The target is a ribosomal protein eL8/eL30/eS12/Gadd45 domain-containing protein from Bacillales.

Target sequence: MDKLYQLLGLAARAGKLVSGEEQVLRAIRSGRAFLVLISQDAAKNAAKKIADKCTYYQVPLSQAGSRRQLGRAVGKGERVVVAVVDPGFSRLMRNRIRVTDGGD

Starting minibinder sequence: MRRRLRRLRRYFRLYRRGMRRLRRMHRRGASDEAFRPAALRIFRRLIEAAPSAAEMRVPYREIIALLRARGDREAVRVLRNRFRAYARAQ

All structures and binding effects described here are computed, not measured.

## Design 1: Arg45Glu, Glu48Asp, Tyr86Leu

Together, Arg45Glu, Glu48Asp and Tyr86Leu leave predicted binding about the same. On binder helix 2, Glu45 loses arginine's salt bridge to target Asp104, while the shorter Asp48 keeps the bridge to target Arg94. On helix 4, Leu86 rests against target Pro87 as tyrosine did. The starting sequence remains the working design.

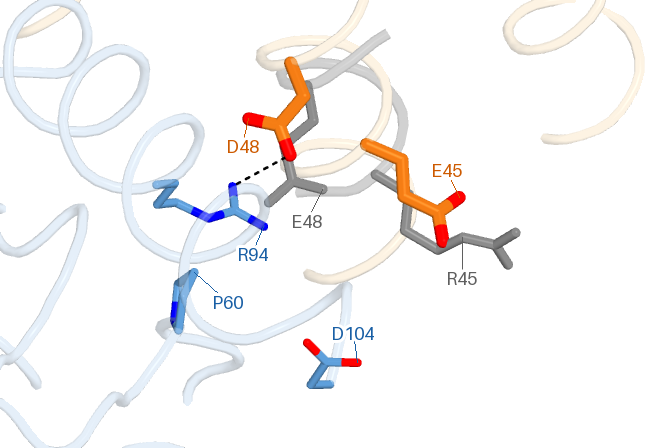
Glu48Asp and Arg45Glu, with old side chains in gray, new ones in orange, and target Pro60, Arg94 and Asp104 in blue. Throughout, dashed lines are the polar contacts of just the one model drawn; some don't hold up in repeat predictions, and the text doesn't count them.

## Design 2: Asn81Tyr, Arg82Asn, Ala85Phe

Combining Asn81Tyr, Arg82Asn and Ala85Phe on helix 4 is predicted to weaken binding greatly. In the working design, Asn81 and Arg82 hydrogen-bond to the target backbone at Ser30 and Tyr57, respectively, and both Arg82 and Ala85 lie against target Phe34. The variant cannot be placed reliably on the target, so its contacts are unknown.

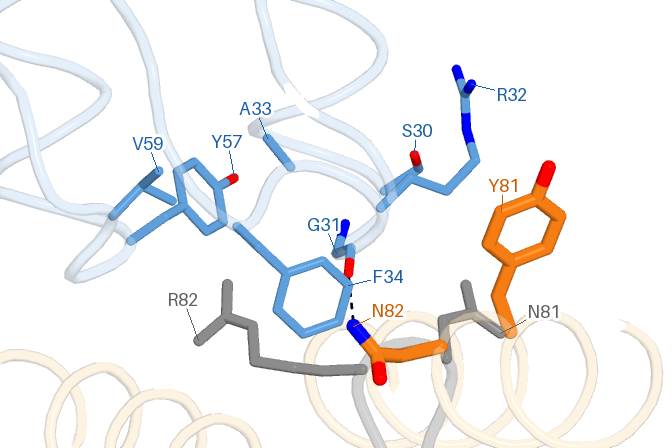
Arg82Asn and Asn81Tyr, shown with target Ser30, Phe34 and Tyr57.

## Design 3: Ala85Leu

With Ala85Leu, the modelled interaction gets stronger. Alanine touches only target Phe34, whereas leucine reaches target Arg32 as well. The larger nonpolar side chain probably covers this patch more fully. Elsewhere, binder Pro37 settles against target Tyr56 and binder Arg44 against target Gln58, while binder Arg7 is no longer near the similarly charged target Arg91. This becomes the working design.

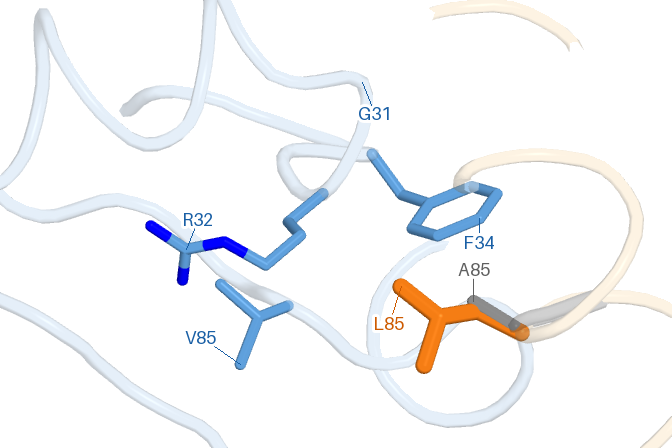
Ala85Leu beside target Gly31, Arg32, Phe34 and Val85.

## Design 4: Leu40Ala

Leu40Ala, on helix 2, is computed to be highly unfavorable. Leucine lies against target Tyr57 and Gln58, but alanine reaches only Gln58. Binder Arg82 also moves its hydrogen bond from the backbone of target Tyr57 to that of target Ala33. A looser hold around Tyr57 is the likely cost.

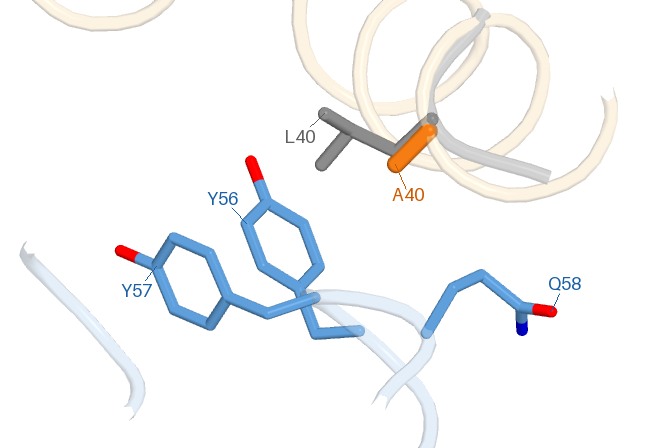
Leu40Ala with target Tyr56, Tyr57 and Gln58.

## Design 5: Arg41Val

The substitution Arg41Val is predicted to weaken binding. Either side chain at this helix 2 position contacts target Gln58, but only arginine hydrogen-bonds to the backbone of target Gly103. Valine's side chain is short and has no hydrogen-bond donor, which may explain the difference.

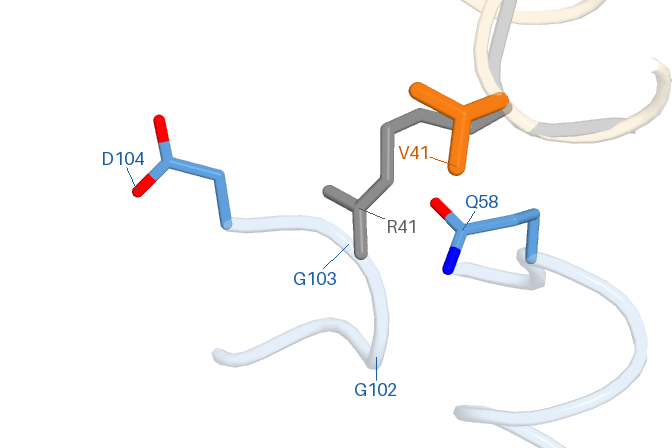
Arg41Val with target Gln58, Gly103 and Asp104.

## Design 6: Arg82Ile

The modelled interaction gets weaker with Arg82Ile. Isoleucine keeps the contact with target Phe34 and adds target Gly31, but its side chain cannot hydrogen-bond to the backbone of target Tyr57. Binder Arg44 gains bonds to the target backbone at Tyr57 and Gln58, apparently without making up the loss.

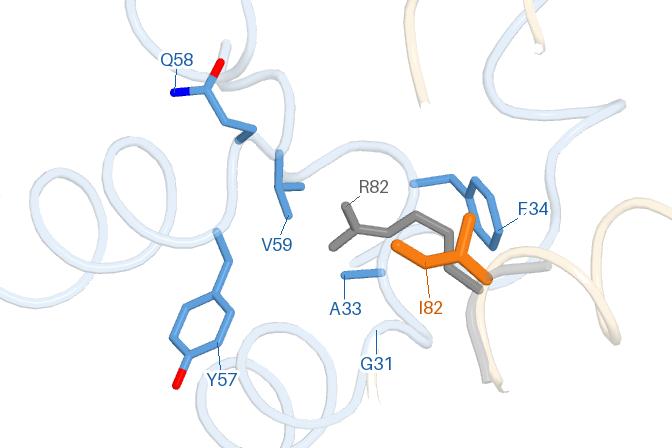
Arg82Ile among target Gly31, Phe34, Tyr57 and Gln58.

## Design 7: Leu40Val

Leu40Val is predicted to weaken binding sharply. No dependable arrangement of the complex emerges, so the fate of leucine's contacts with target Tyr57 and Gln58 is unclear. Valine is also nonpolar, but it is shorter and less suited to a helix. Taken with the alanine result, this suggests that position 40 needs reach.

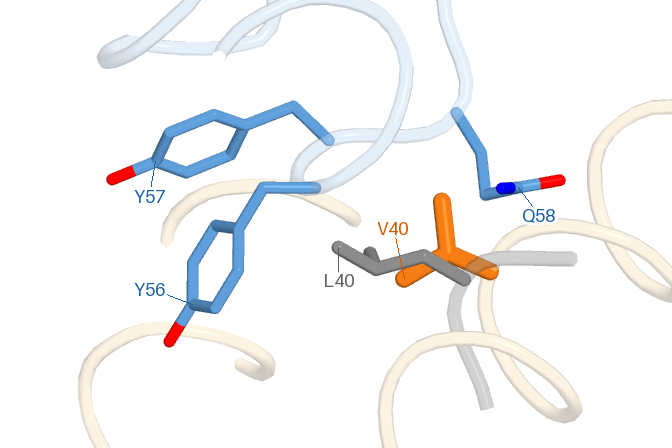
Leu40Val, shown with target Tyr56, Tyr57 and Gln58.

## Design 8: Glu33Arg, Leu40Tyr, Glu48Arg

Making Glu33Arg, Leu40Tyr and Glu48Arg together has little effect on computed binding. Tyr40 retains leucine's contacts with target Tyr57 and Gln58 and extends to Tyr56, which Arg33 no longer grazes as glutamate did. Arg48 touches target Arg94, but trades the salt bridge for a positive charge near target Arg94 and Arg98. Gains and losses may cancel, or each may be small. None of these substitutions is kept.

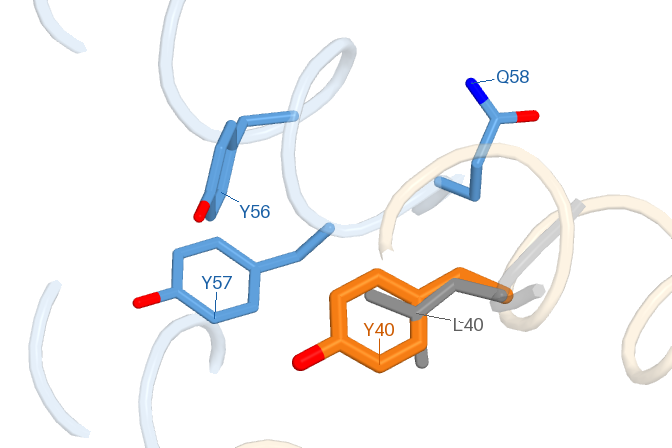
Leu40Tyr against target Tyr56, Tyr57 and Gln58.

## Design 9: Arg44Tyr

With Arg44Tyr on helix 2, the modelled interaction gets much weaker. Arginine lies along target Gln58, Pro60 and Asp101, forming a hydrogen bond with Gln58 and a salt bridge with Asp101. Tyrosine only rests against Gln58, and binder Arg82 again switches its backbone partner from target Tyr57 to Ala33. Arginine's polar contacts seem to outweigh any repulsion from nearby target Arg94.

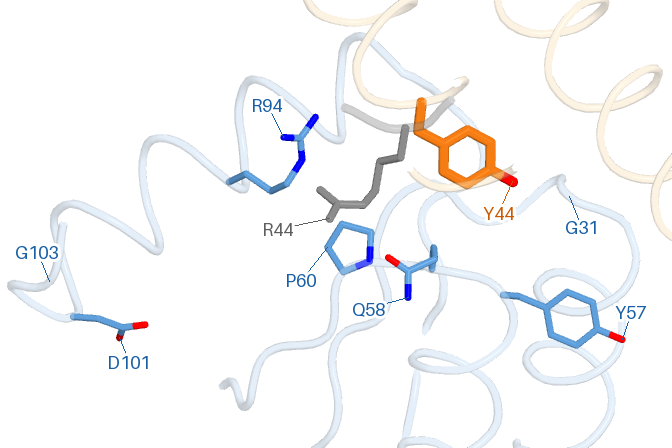
Arg44Tyr with target Gln58, Pro60, Arg94 and Asp101.

## Design 10: Leu40Asn, Arg45Ile, Ile47Ser

The set Leu40Asn, Arg45Ile and Ile47Ser is computed to be strongly unfavorable. Asn40 still meets target Tyr57 and Gln58, Ile45 loses a marginal contact with target Asp104, and Ser47 newly brushes target Arg91. These small shifts do not explain so large a drop. Polar asparagine may be a poor replacement for leucine against an aromatic ring, though its effect is not isolated.

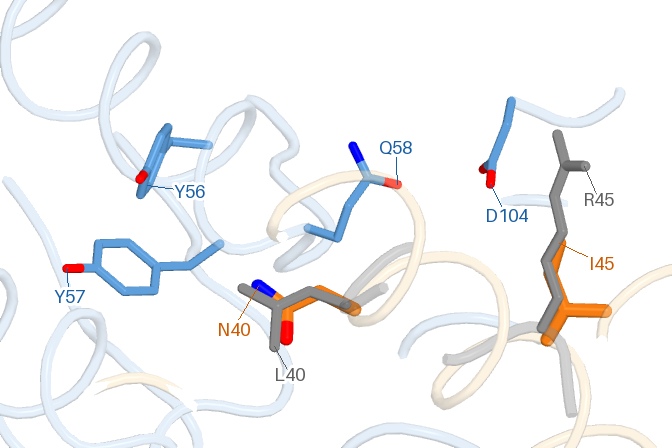
Leu40Asn and Arg45Ile with target Tyr57, Gln58 and Asp104.

## Design 11: Arg45Lys, Val78Phe, Arg82Ser

Arg45Lys, Val78Phe and Arg82Ser together are predicted to weaken binding substantially. On helix 4, Val78 contacts target Tyr57, while the bulkier Phe78 also spreads over target Arg29, Ser30 and Gly31. Ser82 bonds to the Gly31 backbone, giving up target Phe34 and Tyr57, and Lys45 loses the faint contact with target Asp104. The binder shifts on the target, perhaps pushed by the added bulk or freed by the loss of Arg82.

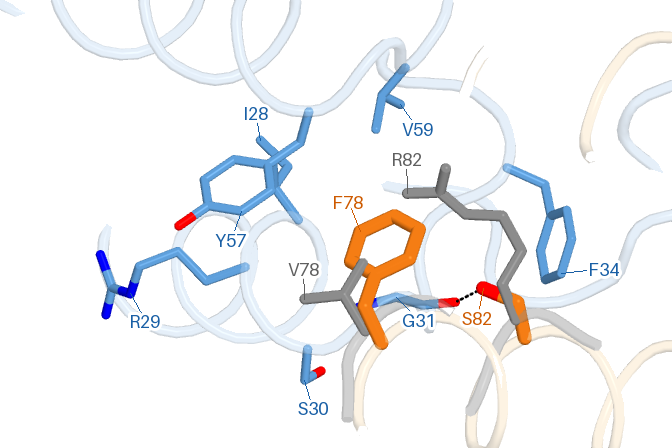
Val78Phe and Arg82Ser with target Arg29, Ser30, Gly31, Phe34 and Tyr57.

## Design 12: Asp32His

Asp32His leaves the modelled interaction essentially unchanged. Aspartate at this helix 2 position has no lasting target contact, and histidine only skims target Tyr56, consistent with a site at the edge of the interface. The working design still carries Ala85Leu alone.

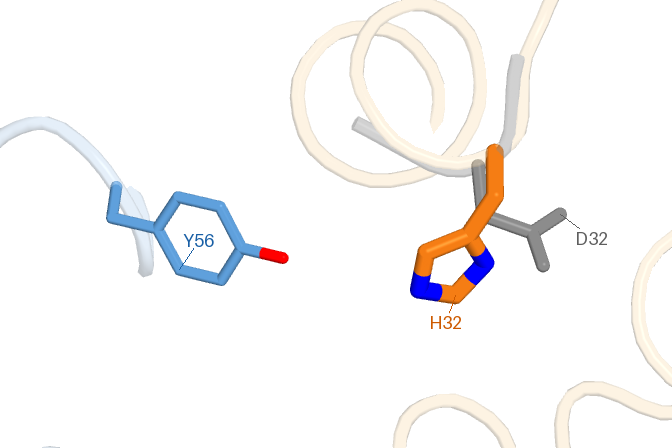
Asp32His near target Tyr56.

## Design 13: Asp32Asn, Asn81His, Arg82Gln

With Asp32Asn, Asn81His and Arg82Gln, predicted binding becomes far weaker. The binder's placement is too uncertain to reveal new contacts. As in design 2, the residues that bond to the backbone of target Ser30 and Tyr57 are both replaced, a plausible but unproven cause.

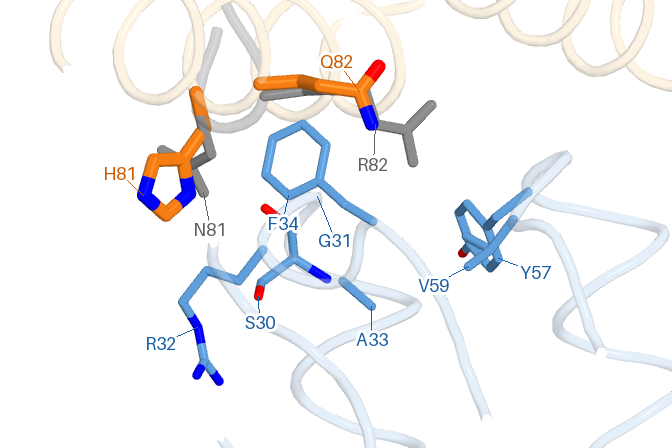
Arg82Gln and Asn81His, shown with target Ser30, Phe34 and Tyr57.

## Design 14: Arg82Met

On its own, Arg82Met is computed to be very unfavorable. Methionine touches target Gly31 but loses both the contact with target Phe34 and the bond to the target Tyr57 backbone. Binder Pro37 also leaves target Tyr56, although binder Arg41 and Arg44 gain hydrogen bonds to target Gln58. Isoleucine at least stays against Phe34, which may be why it costs less.

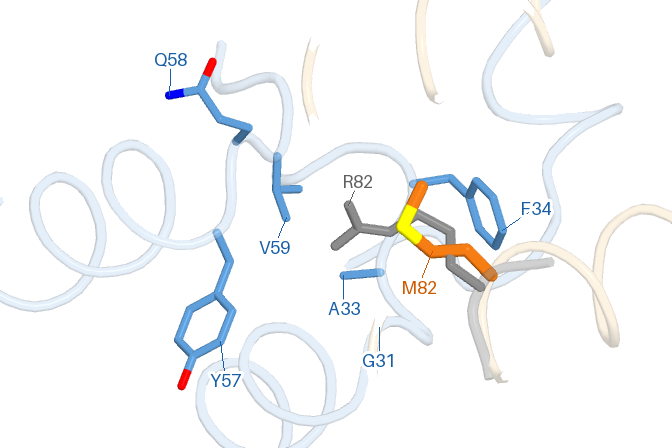
Arg82Met among target Gly31, Phe34, Tyr57 and Gln58.

## Design 15: Asp32Phe, Arg36Asp, Arg82Phe

Introducing Asp32Phe, Arg36Asp and Arg82Phe makes the modelled interaction much weaker. In the working design, Arg36 on helix 2 leans on target Tyr56 and hydrogen-bonds to it. The variant gives no trustworthy structure for comparison, but the single substitutions at position 82 make the loss of Arg82 a reasonable suspect.

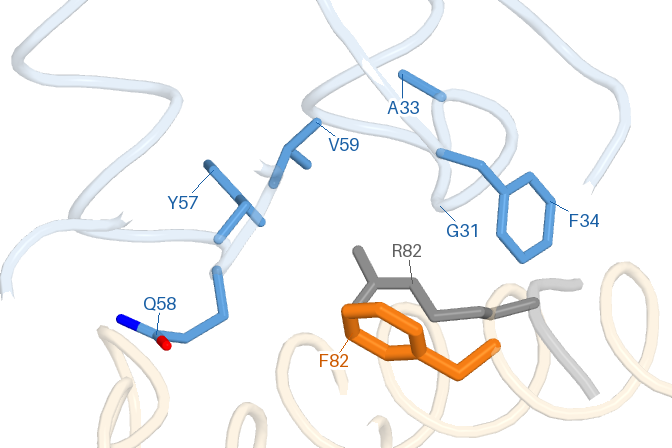
Arg82Phe overlaid on the working design's pose, with target Gly31, Phe34 and Tyr57.

## Design 16: Arg36Ser, Ile47Ser, Glu48Asp

Together, Arg36Ser, Ile47Ser and Glu48Asp are predicted to strengthen binding greatly. Ser36 gives up arginine's hydrogen bond and only grazes target Tyr56. Position 47 has no persistent target contact before or after, and Asp48 preserves the salt bridge to target Arg94. The contacts do not explain the gain, and no substitution can be credited alone. All three enter the working design.

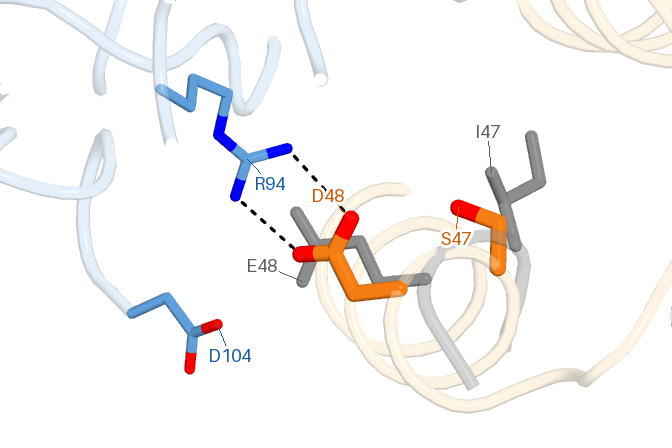
Glu48Asp and Ile47Ser with target Arg94 and Asp104.

## What the target wants

Design 16 is the best overall, with far stronger predicted binding than the start. It carries Arg36Ser, Ile47Ser, Glu48Asp and Ala85Leu.

Final sequence: MRRRLRRLRRYFRLYRRGMRRLRRMHRRGASDEAFSPAALRIFRRLSDAAPSAAEMRVPYREIIALLRARGDREAVRVLRNRFRLYARAQ

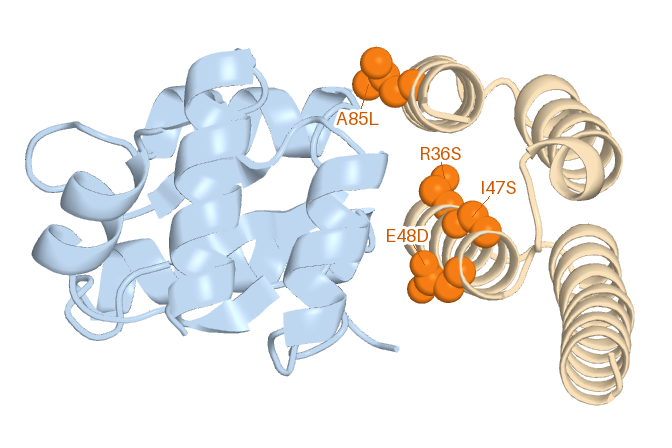
The final complex, with the target in pale blue, the binder in pale orange and side chains that differ from the start as orange spheres.

The predictions favor a binder whose helices 2 and 4 meet around target Tyr57 and Gln58. On helix 2, position 40 appears to need a sizable, mostly nonpolar side chain: leucine serves, and tyrosine is tolerated in one combination. Arginine is preferred at position 41, where it reaches the backbone of target Gly103, and at 44, where it bonds to target Gln58 and pairs with target Asp101 and Asp104 in the final model.

On helix 4, the predictions favor Arg82, which combines contact with target Phe34 and a hydrogen bond to the target Tyr57 backbone. Leucine does better than alanine at 85, covering target Arg32 and Phe34. Binder Glu74 and Val78 also engage target Tyr57, and binder Asn81 bonds to the target Ser30 backbone, though none is tested alone.

Binder Ser36, Ser47 and Asp48 are favored as a set. An acidic residue at 48 complements target Arg94, although that pairing does not appear essential. The predictions argue against shortening binder Leu40, putting valine at 41 or tyrosine at 44, and replacing Arg82, since every design without it has weaker modelled binding.